An isoleucine, second to last in its chain, marks one end of this site on a bacterial YtoQ family protein. Beside it lies a β-strand flanked by helices, and the first strand of an 86-residue minibinder pairs with that strand.

Target sequence: MLGVEVSDFWGDHKSAKINGIRTRLLIDKADVVVVKFGEKYRQWNAAFDVGYASAKGKSIIVIHPKEYTHALKEVDAVAHVVTDSENNVIELLKYIIQ

Starting binder: MKFRSLQILFIIGGLPFAVRLKYPKDGPPLEDSEIEKIAESLFELFLEKFEENEGDEVVEVEAELPVSPEDAEKVLRILFELFSSQ

All structures and outcomes here are a model's predictions, plausible but untested by experiment. Each candidate is built on the baseline, the best design so far, and its replacements carry forward only if it ranks better. Residues belong to the binder unless marked as the target's.

## Candidate 1: The second helix

What does E70K + S84V do? E70 has no steady contact, and S84 grazes target K36 and E86.

Result: It ranks level with the baseline. V84 rests against target E86, K70 stays free, and R77 loses its salt bridge to target E91.

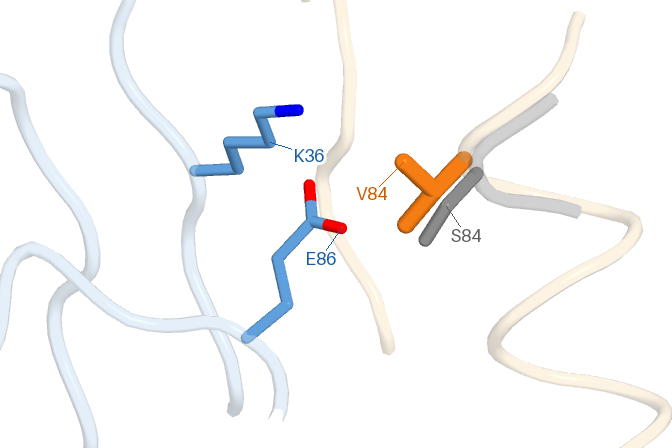
S84V beside target K36 and E86, with the old side chain gray, the new one orange and target residues blue. In every panel, a dashed line is a polar contact in that particular model; the text counts only contacts that most of the models share.

## Candidate 2: The first helix

Does A39G matter, given that A39 makes no lasting contact with the target?

Result: The ranking hardly moves. G39 is also off the interface.

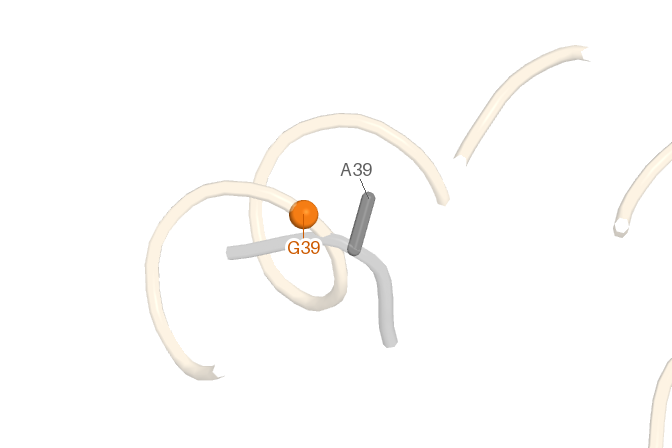
A39G, with no target residue near enough to draw.

## Candidate 3: Strand, loop and helix

How does Q7N + D56S + A72V + E73V fare? Q7 lies against target K29 and A30, and D56 bonds to target N19 and R42. A72 grazes target I97, while E73 contacts target K94 and I97.

Result: It ranks better and becomes the baseline. N7 keeps the strand pairing and hydrogen-bonds to the backbone of target K29, which may suit its shorter reach. S56 bonds to target R22, V73 contacts target K94, and I8 gains target L93. No replacement can be credited alone.

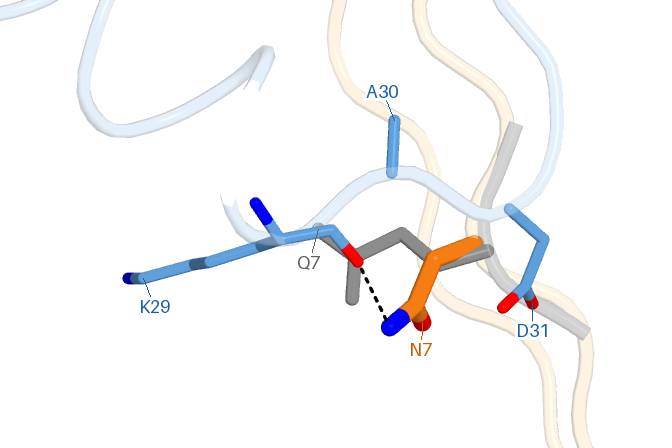
Q7N with target K29, A30 and D31.

## Candidate 4: Larger strand residues

What follows from N7R + I8Y + A18Y? N7 bonds to the backbone of target K29, I8 meets target L93, and A18 meets target L26.

Result: This is a poorer predicted binder. R7 adds a salt bridge to target D31, Y8 reaches target I97, and Y18 reaches target K29. These gains do not explain the decline.

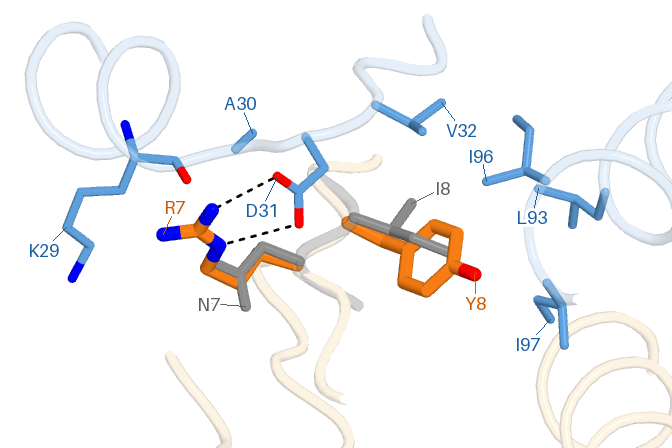
N7R and I8Y near target D31, L93 and I97.

## Candidate 5: Around the rim

How does R4L + S56R + V72Y + R77F compare? R4 hydrogen-bonds to the backbone of target I97 and Q98, and S56 to target R22. V72 brushes target I97, and R77 leans on target I90.

Result: It scores far below the baseline. Y72 and F77 lie against those same isoleucines, but L4 loses contact and R56 bonds through its backbone to target N19 instead. The lost hydrogen bonds may contribute.

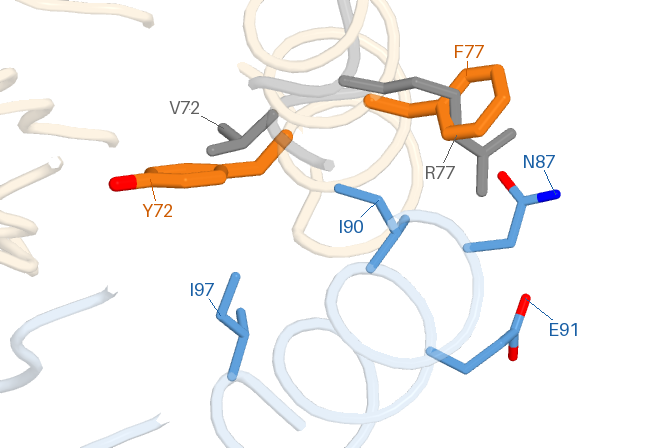
R77F and V72Y with target N87, I90, E91 and I97.

## Candidate 6: Hydrophobic sizes

What happens with L6F + L9V + F80L? On the first strand, L6 touches target I97, and L9 target L26, I27 and V33. Helical F80 contacts target K36, I63, E86 and I90.

Result: The candidate is expected to be a stronger binder and becomes the baseline. F6 spreads across target D31, V32, L93, I96 and I97, plausibly filling a largely hydrophobic hollow between strand and helix. V9 meets target L26 and A30, L80 retains target E86, and I8 gains target V32 and V34. The individual contributions are unresolved.

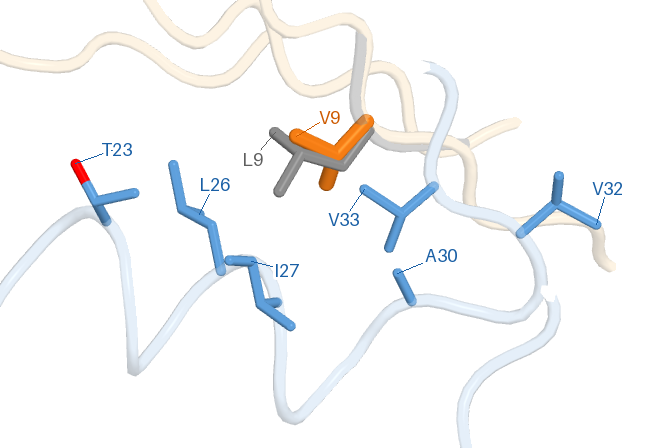
L9V near target L26, I27, A30 and V33.

## Candidate 7: Polar side chains

What does I11N + I12Y + G13E + S84Q bring? At the first strand's end, I11 contacts target V35 and D49, I12 contacts target K36, and G13 grazes target K36 and Y41. S84 hydrogen-bonds to target K36 and E86.

Result: It ranks worse. N11 bonds to target D49 and E13 extends the backbone pairing, but Q84 and L80 lose target E86, and I8 loses target V34 and L93. The new polar bonds may not repay the lost packing.

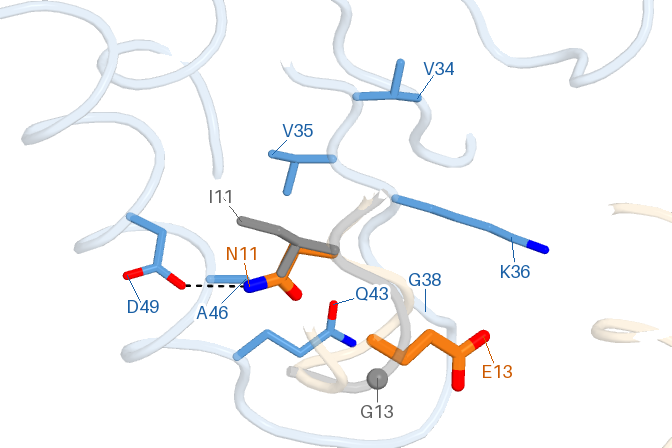
I11N and G13E near target V35, K36, G38 and D49.

## Candidate 8: A loop proline

Does E54P make a difference? E54 has no regular partner on the target.

Result: The ranking is essentially unchanged, and P54 finds no partner either.

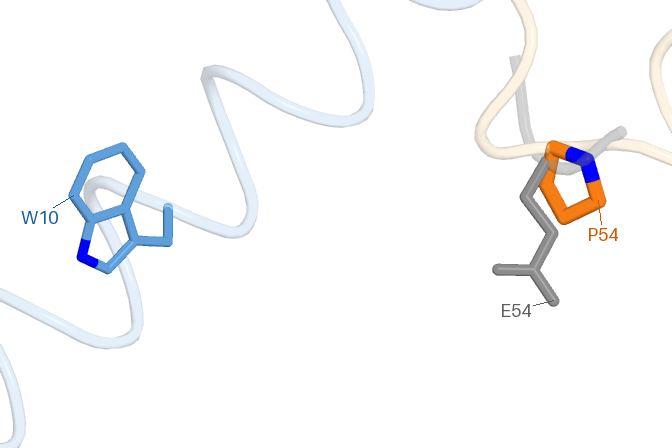
E54P with target W10.

## Candidate 9: Acidic side chains

How does F6D + L76E fare? F6 sits among target D31, V32, L93, I96 and I97, while helical L76 skims target I90, L93 and I97.

Result: A far weaker binder is expected. The model cannot place it reliably, so its contacts are unknown. Burying negative charges against hydrophobic residues is probably costly, though either replacement could be responsible.

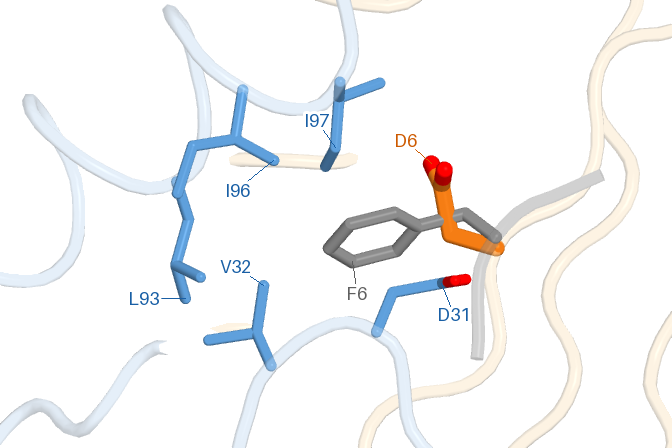
F6D with target D31, V32, L93, I96 and I97.

## Candidate 10: Position 77

What does R77V do alone? R77 hydrogen-bonds to target N87 and rests on target I90, close to the like charge of target K94.

Result: It scores below the baseline. V77 keeps target I90 but cannot make the hydrogen bond, and I8 loses target L93, although V73 and L80 gain contacts. Arginine's long stem and polar tip seem to suit this mixed surface.

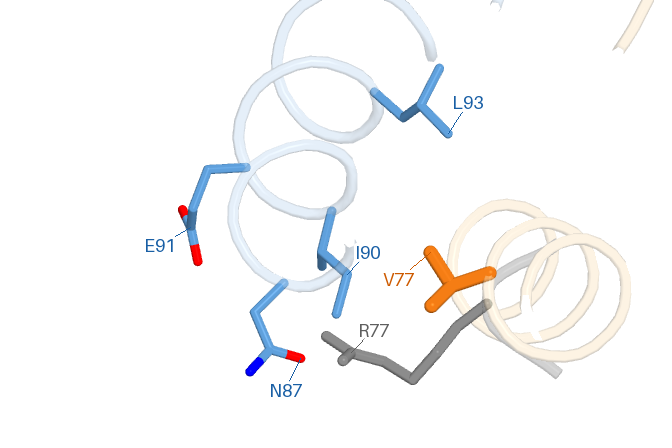
R77V with target N87, I90, E91 and L93.

## Candidate 11: Facing target L26

What comes of V9W + E60V? Both strand residues touch target L26. V9 also meets target A30, and E60 forms a salt bridge with target K29.

Result: It ranks far worse. W9 reaches target T23, I27 and V33, but the salt bridge goes, P16 loses target T23, and V58 loses target R22. The bulky ring may push the sheet off the target's helix.

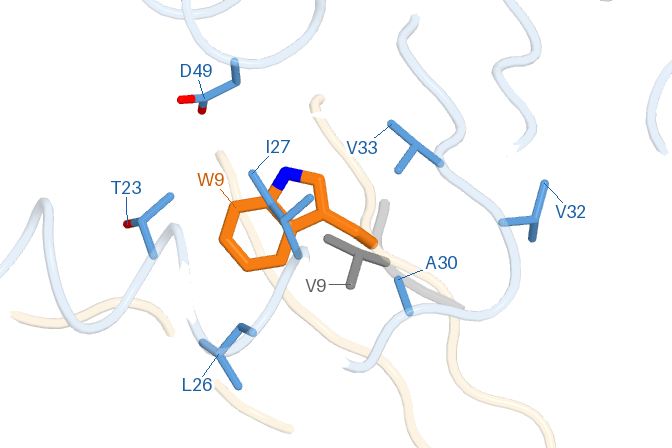
V9W near target T23, L26, I27 and V33.

## Candidate 12: The second and third strands

How does P16V + V59A compare? P16 lies against target T23, and V59 only brushes target L26.

Result: It scores above the baseline and replaces it. V16 keeps target T23, A59 remains marginal, and V58 loses target L26. The contacts do not explain the gain, although valine generally suits a strand better than proline does.

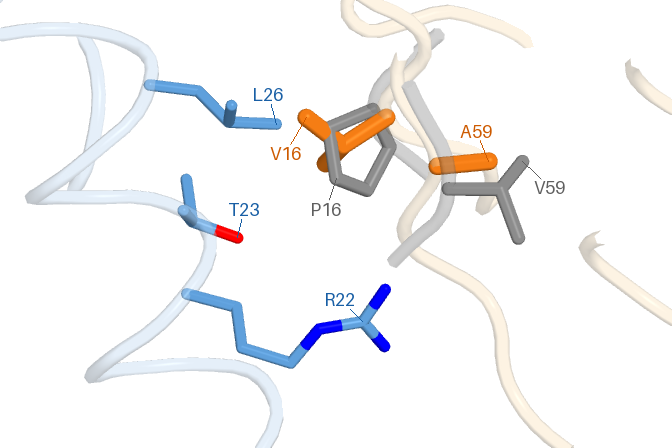
P16V and V59A with target R22, T23 and L26.

## Candidate 13: Position 84

What does S84V do on this baseline, where S84 hydrogen-bonds to target E86?

Result: This is a better predicted binder, and it becomes the baseline. V84 fits against target K36 and E86, probably along their carbon stems, and L80 gains target V89. In candidate 1, V84 engaged only target E86 with no net gain, so its benefit appears to depend on the surrounding design.

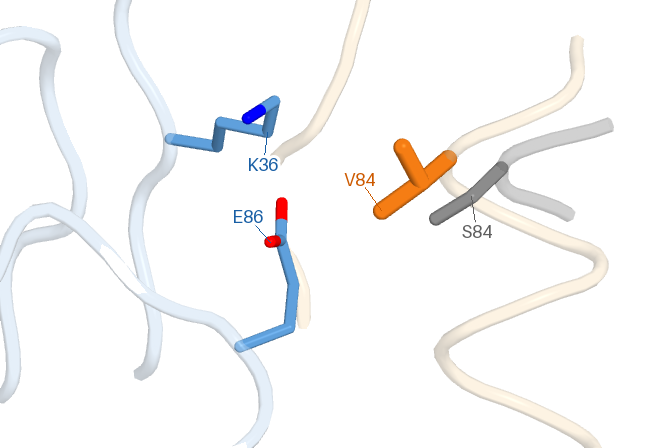
S84V with target K36 and E86.

## Candidate 14: Two glutamates and a valine

What follows from E60L + E70N + V72A? E60 touches target L26 and pairs with target K29, E70 is free, and V72 contacts target I97.

Result: It ranks about the same, so the baseline stays. L60 keeps target L26 without the salt bridge, and A72 loosens from target I97. N70 bonds to target Q98, and Y23 to the backbone of target I97. Gains and losses may cancel.

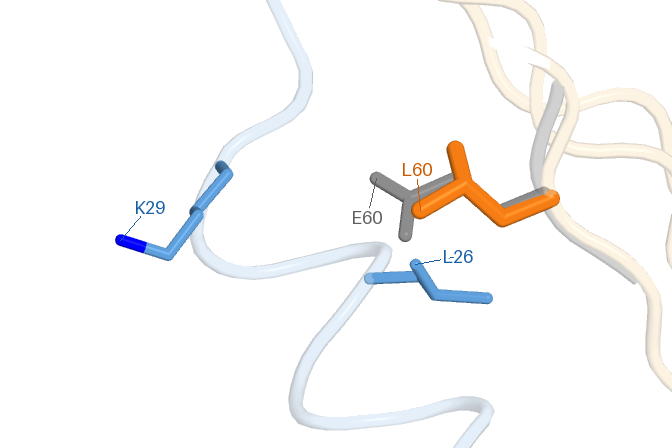
E60L with target L26 and K29.

## Candidate 15: Sheet and helix

How does S5R + F10Y + R20W + R77I fare? S5 grazes target D31, F10 contacts target V34, and R20 sits near the like charge of target K29. R77 engages target N87 and I90.

Result: It is expected to be a weaker binder. R5 and Y10 change little, while W20 and I77 add packing. The likely costs are the lost bond to target N87, E60's broken salt bridge, and reduced packing by I8 and L80.

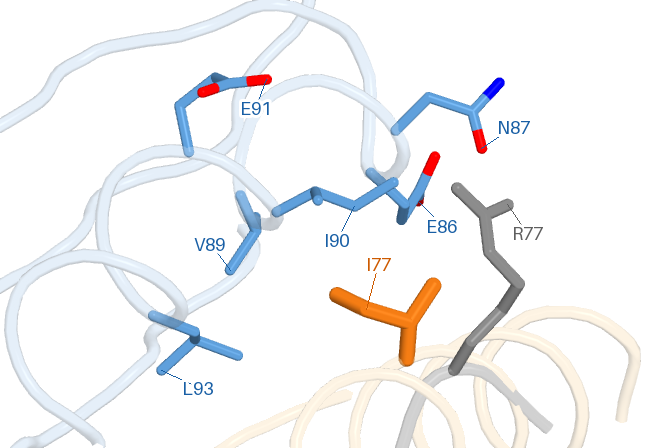
R77I near target N87, V89, I90 and L93.

## Candidate 16: Strand and loop

What happens with V16Y + E57N? V16 lightly touches target T23, as E57 does target N19.

Result: The candidate ranks worse. Y16 hydrogen-bonds to target D49 and N57 to target N19, but V58 loses target N19 and its backbone bond to target R22, and L80 loses target V89. The new bonds may come at their neighbours' expense.

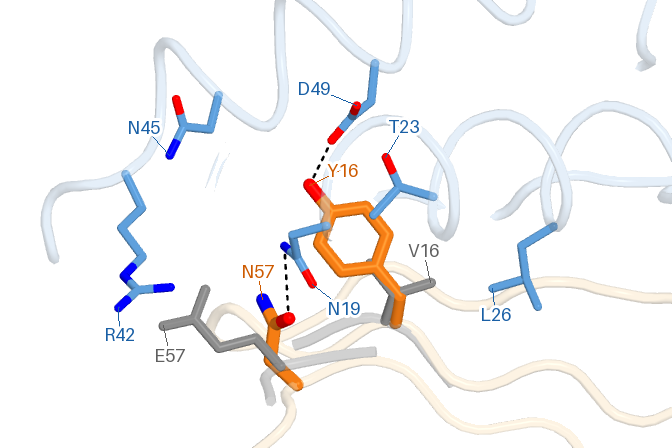
V16Y and E57N near target N19, T23 and D49.

## Candidate 17: The first and third strands

What does F10W + V58L + A59G bring? F10 rests on target V34, V58 engages target N19 and R22, and A59 skims target R22 and L26.

Result: It scores below the baseline. W10 reaches target V89 and L93, perhaps displacing L80, which loses target V89. L58 packs more widely but lacks the backbone bond to target R22, and flexible G59 may loosen its strand.

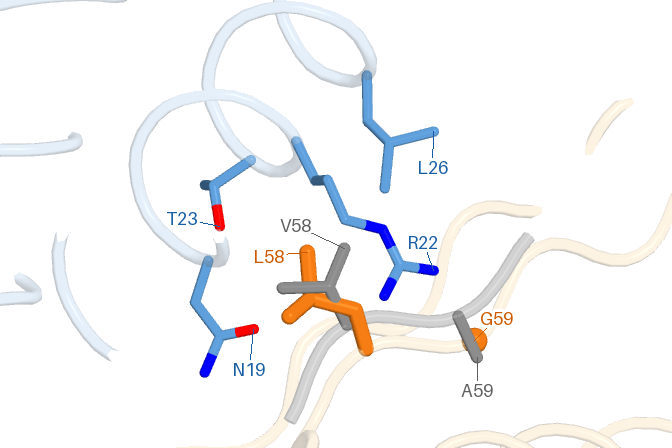
V58L and A59G with target N19, R22, T23 and L26.

## Candidate 18: First strand and tail

How does F6L + N7Q + I8N + Q86I compare? F6 fills its hollow, N7 bonds to the backbone of target K29, and I8 contacts target V32, V34 and L93. Q86 is free.

Result: This is a far poorer predicted binder. L6 retains only target D31 and I97, Q7 loses that hydrogen bond, N8 makes only glancing contact, and I86 stays free. Reduced hydrophobic burial is the likely cause.

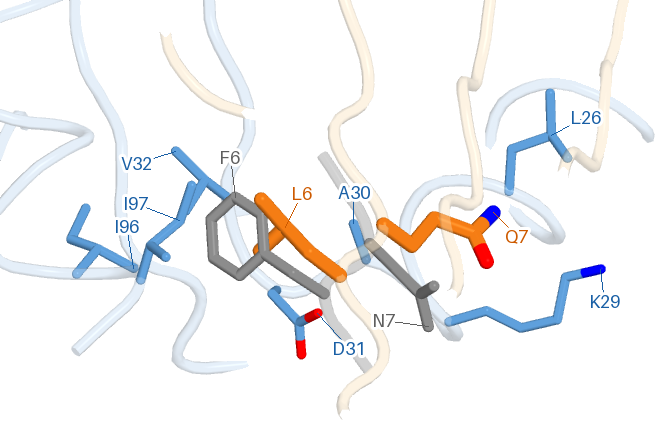
N7Q and F6L near target K29, D31, V32, I96 and I97.

## Candidate 19: Positions 10, 55 and 77

What comes of F10P + G55A + R77M? F10 contacts target V34, loop residue G55 grazes target N19, and R77 engages target N87 and I90.

Result: It ranks far worse. P10 hardly reaches target V34, M77 keeps only target I90, and L80 loses target E86, V89 and I90. Proline may distort the pairing strand, though its effect is not isolated.

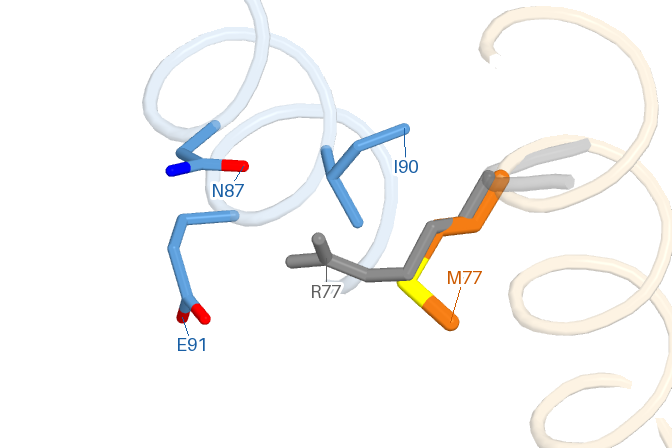
R77M with target N87, I90 and E91.

## What this target wants

Candidate 13 is the overall best, ranking far better than the start, with a confidently predicted interface. It carries L6F + Q7N + L9V + P16V + D56S + V59A + A72V + E73V + F80L + S84V.

Final binder: MKFRSFNIVFIIGGLVFAVRLKYPKDGPPLEDSEIEKIAESLFELFLEKFEENEGSEVAEVEAELPVSPEDVVKVLRILLELFVSQ

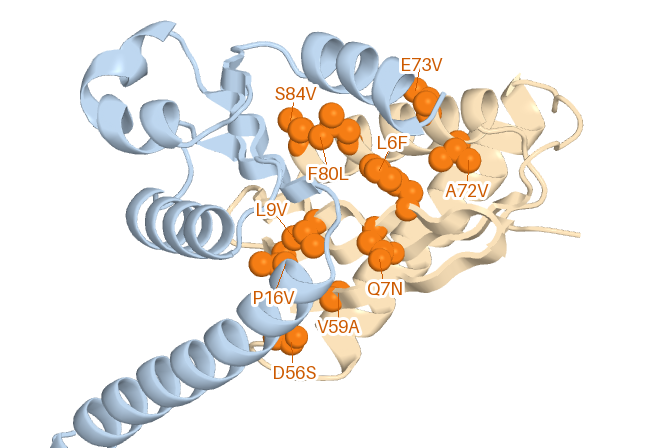
The final complex, with the target pale blue, the binder pale orange and side chains that differ from the start as orange spheres.

The predictions favor a mostly hydrophobic first strand whose positions 7, 9 and 11 pair with the target's backbone from D31 to K36. The preferred combination has phenylalanine at 6 and isoleucine at 8 against target V32 and L93, asparagine at 7, and compact valine at 9, followed by hydrophobic F10, I11 and I12. Most of this evidence comes from grouped replacements.

On one side of that strand, V58 and E60 meet the target helix bearing R22 and L26. On the other, V72, V73 and L80 cover the target helix from E86 to I97. Single replacements support arginine over valine at 77 and, in this setting, valine over serine at 84.

The predictions disfavor designs with charged or polar residues at 6, 8 or 76, tryptophan at 9, proline in the pairing strand, or a purely hydrophobic residue at 77. They also discourage adding bulk just to gain contacts, since every candidate that introduces tyrosine or tryptophan ranks below its baseline.